Client: The target is an SH3 domain-containing protein from Hyphomicrobiales: MMKTSPLFAAALLLPLVAGEARATVFAAWQVEGVSWGDTLNVRKYPASHSQKQTAYPNGTVLQMTGRCTRGINLFDIARQPEWRQKQAVRYSWCEVWHDPRRDGGFVTGWVYGKYIAPAD

The starting design is an 89-residue minibinder: QTLWQLLEEFNSLFSQWLRVSRSLAAAQAAGGSSEAKAQIKSDKKQLAKLRKKLLKTAKKMRKKAEKDADEEEKKSLNDYIDQILKVTS

This is the structural model for those sequences.
Amino acid sequence: MMKTSPLFAAALLLPLVAGEARATVFAAWQVEGVSWGDTLNVRKYPASHSQKQTAYPNGTVLQMTGRCTRGINLFDIARQPEWRQKQAVRYSWCEVWHDPRRDGGFVTGWVYGKYIAPAD
Amino acid sequence: QTLWQLLEEFNSLFSQWLRVSRSLAAAQAAGGSSEAKAQIKSDKKQLAKLRKKLLKTAKKMRKKAEKDADEEEKKSLNDYIDQILKVTS
Repeated sequence: MMKTSPLFAAALLLPLVAGEARATVFAAWQVEGVSWGDTLNVRKYPASHSQKQTAYPNGTVLQMTGRCTRGINLFDIARQPEWRQKQAVRYSWCEVWHDPRRDGGFVTGWVYGKYIAPAD
Repeated sequence: QTLWQLLEEFNSLFSQWLRVSRSLAAAQAAGGSSEAKAQIKSDKKQLAKLRKKLLKTAKKMRKKAEKDADEEEKKSLNDYIDQILKVTS
């Protein structure tokens, strides 16, 4: 079991002085807010009727490409607090890298932004 | 080493770069104490080291993608790499 380290606490609390490229340009977000026992679909195109590639449960770390629909690019909002970034993508679809075939390669797919948040 | 493993490594290095960048900004804001100056020097050295590792890993990713990825995936990956390398320059 790890004690709360100063580094982890600082990372969670203060991207404030970080500048533009900081925490959210980690290219890592996470699945958050799907119902208990449910999963977030990753789809071929940014639409709810698009072909499902796979699905991931809450807590899954997602590797973001930075592209979202509705004119949102994750690099552009990286300076905002995490709650603003989460809110900014809420009604858009965001592109991710993932390895649904588990072969060590990857494909791109799209997740609905309501169910993702920056990972720390 | 798979392309996925390289992407994870690249993102880990970028996360480290961001953490050190934040440390540097804090030390610069703290002013001219000998501790702050030492921290600034150490952080700048570490940022340069991490940048070199990012460049090396990016080169491997581009090379691996040329062999293993289709054109659309390759373009998306190269665009992503370019953006991170621009940010860390």

How does it sit?

Consultant: The structures are predicted, and every binding outcome is computed from them rather than measured. Helices 1 and 3 face the target. The binder's Leu3, Trp4, Leu7 and Leu77 gather around target Trp97 and Phe106, while its Tyr80, Gln83 and Ile84 rest against target Phe75.

Client: Summarise the effect of threonine 2 to arginine with aspartate 79 to valine.

Consultant: Reduced predicted binding. Thr2, in a loop, hydrogen-bonds to the backbone of target Gly104, and Asp79 on helix 3 forms a salt bridge with target Arg67. The variant cannot be placed reliably, and neither substitution can be blamed alone. The start remains the incumbent, the design each round builds on.

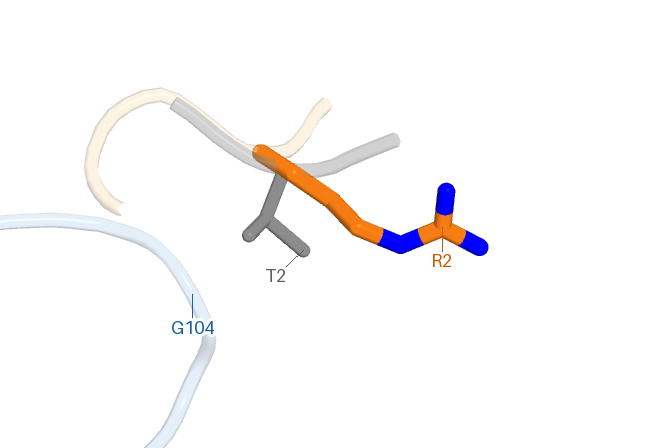
Threonine 2 to arginine near target Gly104, with the old side chain gray, the new one orange and the target's residues blue. Only one of the repeated predictions is pictured each time, with dashes for its possible hydrogen bonds; the description keeps to bonds found in a majority of the models.

Client: Serine 76 to glutamine: good idea or bad?

Consultant: Good, predicted affinity rises. This helix 3 residue trades a hydrogen bond to target Arg67 for one to Glu95, and the binder shifts. A longer side chain may reach this surface better. The variant becomes the incumbent.

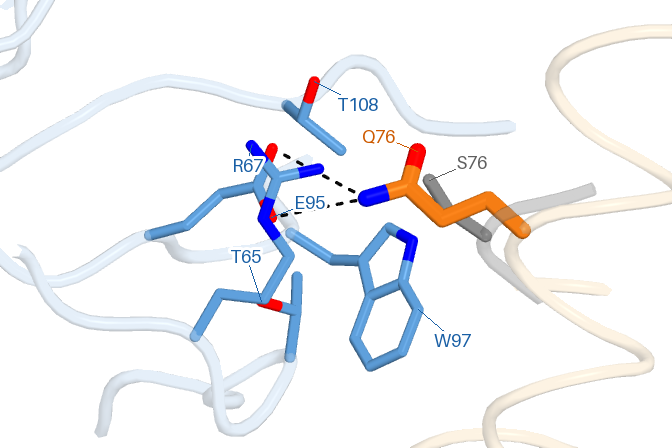
Serine 76 to glutamine, with target Arg67, Glu95 and Trp97.

Client: Is binding gained or reduced with isoleucine 84 to threonine?

Consultant: Reduced, in the prediction. Ile84 on helix 3 lies against target Phe75, which threonine only grazes. That ring probably needs a larger, greasier partner, so Ile84 stays.

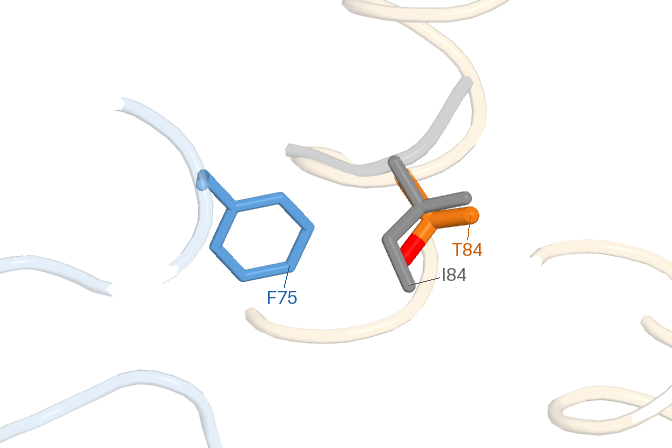
Isoleucine 84 to threonine beside target Phe75.

Client: Assume we change leucine 7 to aspartate. Is binding predicted to drop?

Consultant: Yes, steeply. Leu7 on helix 1 covers target Trp97, and with aspartate no dependable arrangement emerges. Burying a charge against an aromatic ring is likely costly. Leu7 is kept.

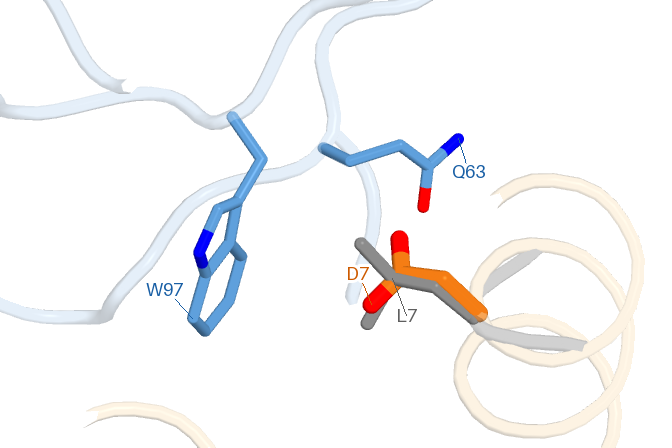
Leucine 7 to aspartate, laid onto the earlier pose, with target Gln63 and Trp97.

Client: How does binding shift, if at all, with glutamate 8 to aspartate?

Consultant: It is predicted to shift downward. Glu8 on helix 1 leans on target Gln63, whereas aspartate hydrogen-bonds to it. Binder Leu3 loses a backbone bond to target Gly104, but hydrogen bonds appear elsewhere, so the contacts don't clearly explain the drop. Glu8 stays.

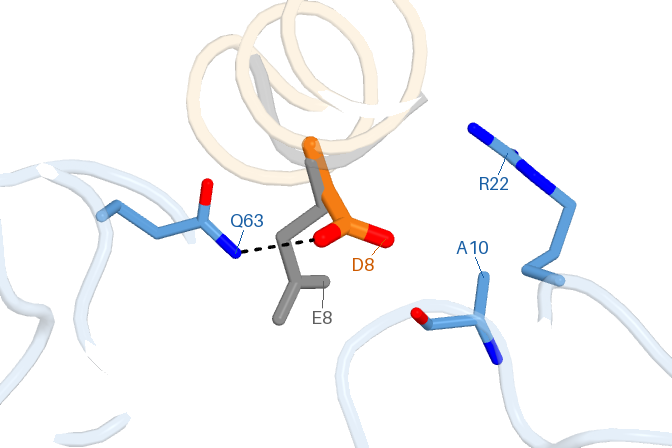
Glutamate 8 to aspartate, with target Arg22 and Gln63.

Client: Does tyrosine 80 to proline weaken or strengthen the grip?

Consultant: It weakens the modelled grip. Tyr80 touches target Thr65, Phe75 and Trp97. Proline gives up Phe75, and binder Gln76 loses its bond to target Glu95. Proline may also strain helix 3. The incumbent stands.

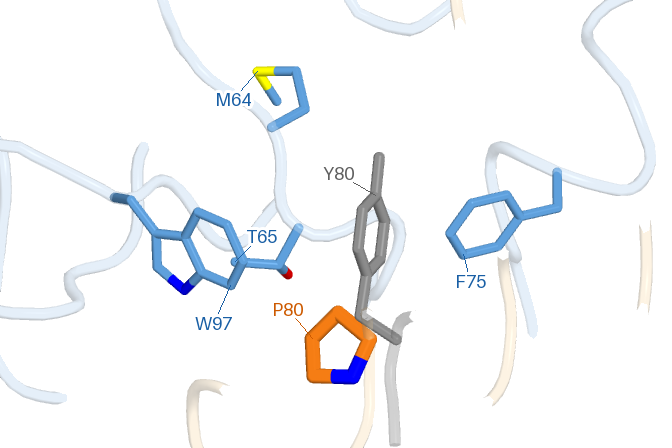
Tyrosine 80 to proline among target Thr65, Phe75 and Trp97.

Client: Sum up the consequence of tryptophan 4 to phenylalanine.

Consultant: Essentially unaltered predicted binding. On helix 1, the smaller ring still meets target Gln63, Trp97, His98 and Asp99, though packing against Gly104 and Phe106 goes. One ring seems sufficient, but without a gain Trp4 stays.

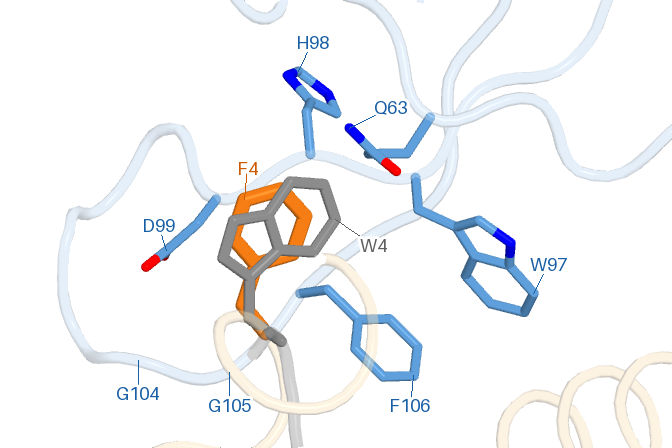
Tryptophan 4 to phenylalanine, with target Gln63, Trp97, His98 and Phe106.

Client: Serine 21 to aspartate plus glutamate 73 to lysine: good idea or bad?

Consultant: Good, computed affinity rises. On helix 1, Ser21 has no steady partner, while Asp21 forms a salt bridge with target Arg79. On helix 3, Lys73 keeps the contact with target Phe106 and adds a hydrogen bond to its backbone. Either could help offset the backbone bonds lost at target Gly104. Both substitutions enter the incumbent.

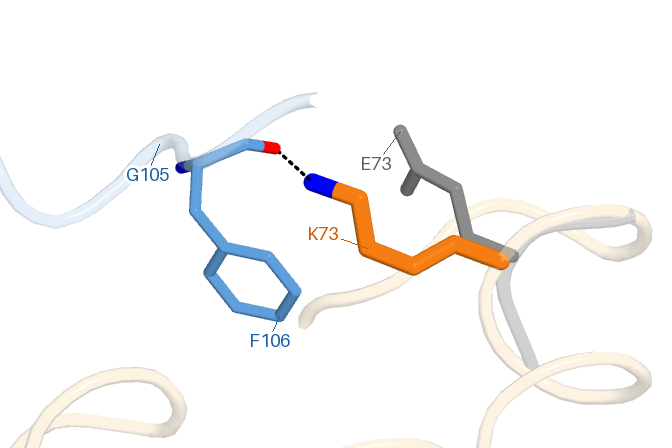
Glutamate 73 to lysine near target Gly105 and Phe106, with the old binder laid onto the new pose.

Client: Is binding gained or reduced with leucine 18 to aspartate?

Consultant: Reduced, as modelled. Leu18 on helix 1 nestles against target Ala78. Aspartate merely brushes target Ala23, Thr24 and Val25, and the binder moves. Lost hydrophobic packing is a plausible cause, and Leu18 remains.

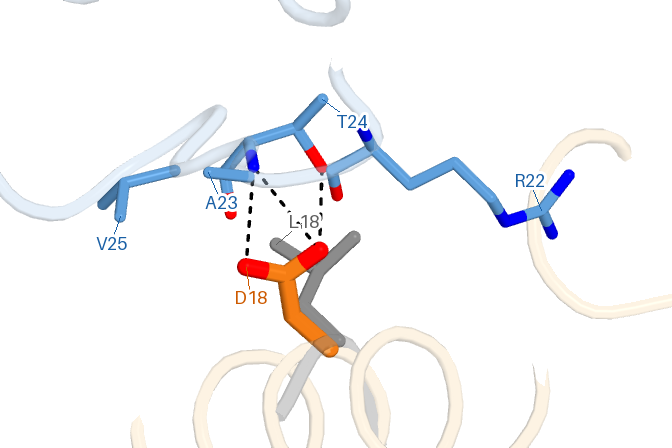
Leucine 18 to aspartate near target Ala23, Thr24 and Val25, with the old binder laid onto the new pose.

Client: Suppose we change lysine 73 to aspartate. Is binding predicted to drop?

Consultant: Yes, it is. Aspartate loses both the packing and the hydrogen bond at target Phe106, probably because it is short and cannot donate that bond. The pose shifts, and binder Asp21 parts from target Arg79. Lys73 stays.

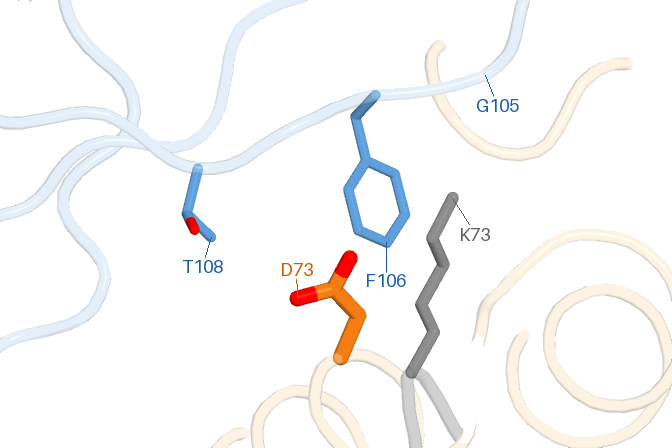
Lysine 73 to aspartate, with target Gly105, Phe106 and Thr108.

Client: How does binding shift with leucine 3 to isoleucine and leucine 7 to phenylalanine?

Consultant: Sharply downward, by prediction. Ile3 still meets target Phe106, while Phe7 keeps target Trp97 but exchanges Phe106 for Gln63. The ring may be too bulky here, though this round cannot separate the two helix 1 substitutions. Neither is kept.

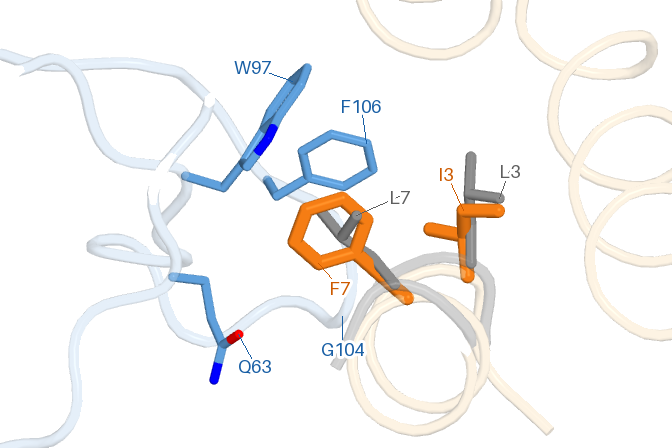
Leucine 3 to isoleucine and leucine 7 to phenylalanine, with target Gln63, Trp97 and Phe106.

Client: Does glutamine 76 to methionine weaken or strengthen the grip?

Consultant: Neither, the predicted grip is essentially unchanged. In this incumbent Gln76 rests on target Trp97, while methionine settles on target Thr108. That suggests reach matters more than a particular hydrogen bond. Gln76 stays.

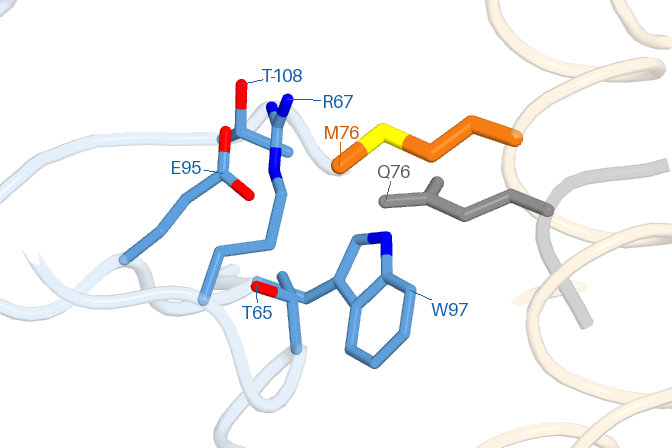
Glutamine 76 to methionine, with target Glu95, Trp97 and Thr108.

Client: Summarise the effect of glutamine 39 to lysine with lysine 73 to glutamate.

Consultant: Reduced computed binding. Position 39 on helix 2 has no steady target contact either way. Glu73 loses the backbone bond to target Phe106 and hardly reaches that residue, and the pose shifts. Position 73 is the likelier cause, though it isn't isolated here. The incumbent holds.

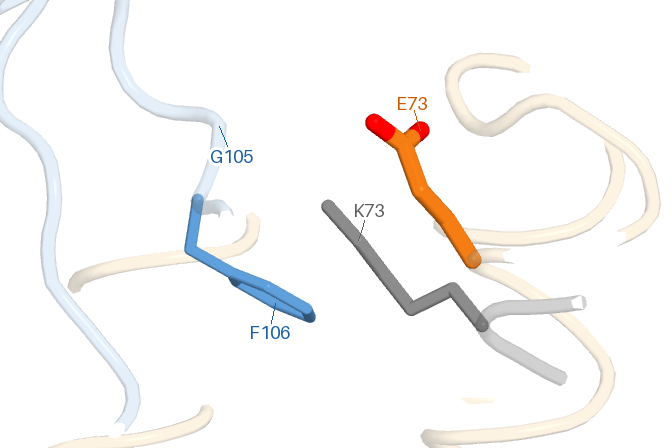
Lysine 73 to glutamate near target Gly105 and Phe106.

Client: Tyrosine 80 to glutamine: good idea or bad?

Consultant: Good, predicted affinity rises greatly. Glutamine preserves the packing on target Thr65 and Phe75, and hydrogen-bonds to target Trp97 and the backbone of Met64. Its amide apparently satisfies polar groups that tyrosine leaves unpaired. Binder Gln83 also gains a hydrogen bond to target Asn73. This is the new incumbent.

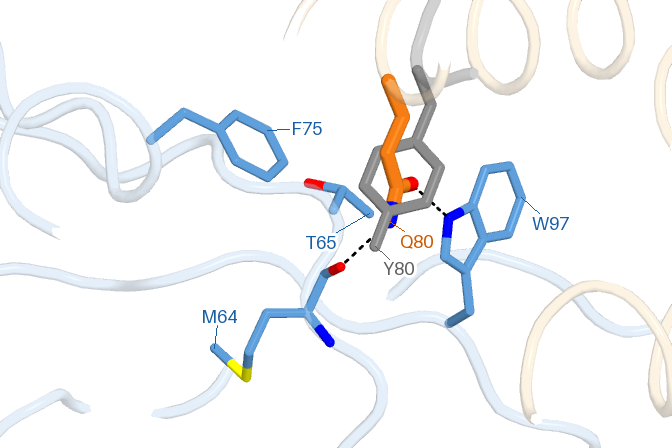
Tyrosine 80 to glutamine among target Met64, Thr65, Phe75 and Trp97.

Client: Is binding gained or reduced with lysine 73 to glutamate alone?

Consultant: Greatly reduced, in the prediction. Lys73 now lies against target Trp97 and Phe106 and bonds to the latter's backbone, whereas glutamate only skims both. This round isolates the position, and suggests that lysine's long chain and hydrogen-donating tip suit it. Lys73 is retained.

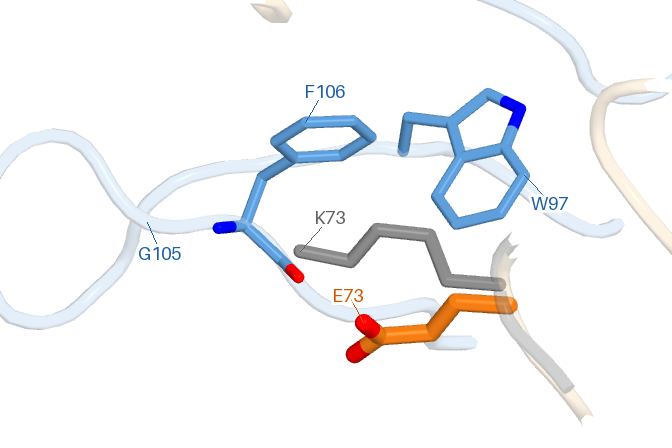
Lysine 73 to glutamate, with target Trp97, Gly105 and Phe106.

Client: Assume we change arginine 19 to lysine. Is binding predicted to drop?

Consultant: No, it is predicted to stay about level. Arg19 on helix 1 hydrogen-bonds to the backbone of target Asp120, and lysine forms a salt bridge with that residue instead. Either positive side chain seems to serve. Arg19 stays.

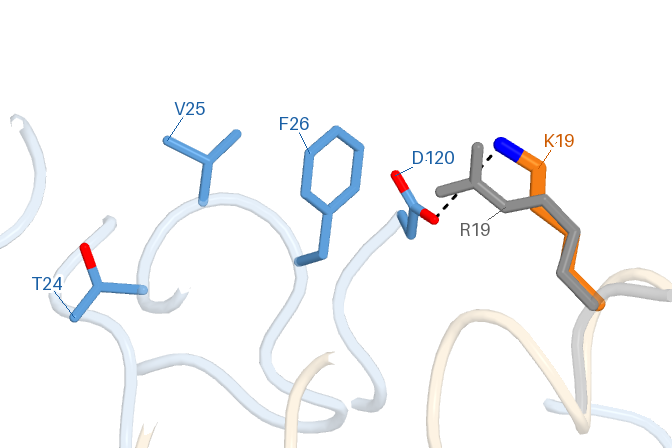
Arginine 19 to lysine, with target Phe26 and Asp120.

Client: How does binding shift, if at all, with glutamine 16 to methionine?

Consultant: No real shift is predicted. Gln16 on helix 1 just brushes target Val25 and Phe26, and methionine brushes only Phe26. The position looks peripheral, and the incumbent is unchanged.

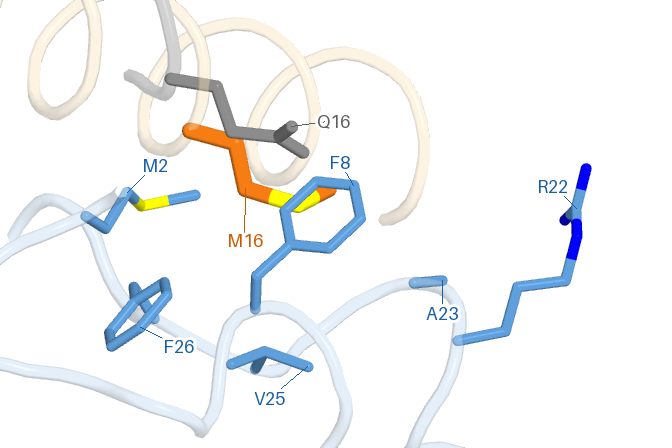
Glutamine 16 to methionine near target Val25 and Phe26.

Client: Does tryptophan 4 to arginine with leucine 18 to valine weaken or strengthen the grip?

Consultant: It weakens the modelled grip severely. Trp4 fits against target Gln63, Trp97, His98 and Phe106, and Leu18 against target Ala78, but the variant has no trustworthy placement. Arginine may suit that aromatic patch poorly, or valine may fall short, and this round cannot tell them apart. Both are dropped.

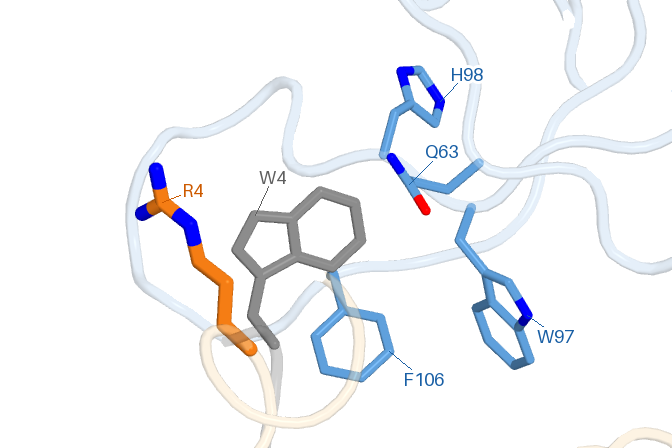
Tryptophan 4 to arginine, laid onto the earlier pose, with target Gln63, Trp97, His98 and Phe106.

Client: Which design is best overall?

Consultant: The one combining serine 21 to aspartate, glutamate 73 to lysine, serine 76 to glutamine and tyrosine 80 to glutamine. It is predicted to bind far better than the start: QTLWQLLEEFNSLFSQWLRVDRSLAAAQAAGGSSEAKAQIKSDKKQLAKLRKKLLKTAKKMRKKAEKDADEEKKKQLNDQIDQILKVTS

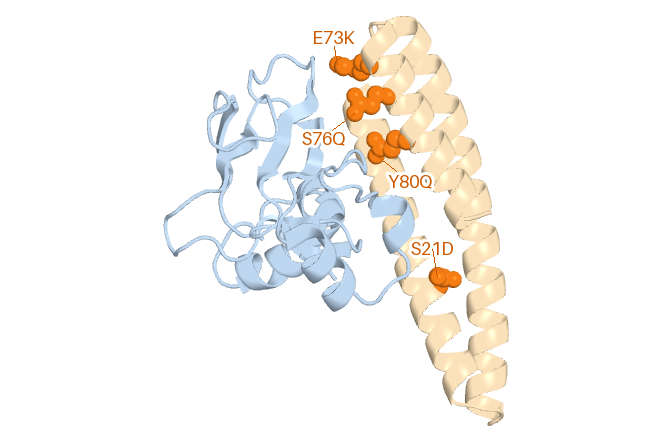
The final complex, with the target pale blue, the binder pale orange and side chains that differ from the start as orange spheres.

Client: What does this target want from a binder?

Consultant: The predictions favor hydrophobic cover for target Trp97 and Phe106, with an aromatic ring at binder position 4 and leucine at 7. Leucine at 18 and isoleucine at 84 do the same for target Ala78 and Phe75. They also favor side chains that both pack and hydrogen-bond to the target's backbone, above all glutamine at 80 and lysine at 73. Position 76 takes glutamine or methionine, and 19 arginine or lysine. Aspartate at 21 pairs with target Arg79, though its separate contribution is unknown.

They disfavor acidic residues at binder positions 7, 18 and 73, proline at 80, threonine at 84 and shortening Glu8 to aspartate. Arginine at 4 and phenylalanine at 7 are also suspect, though each appears only alongside another substitution.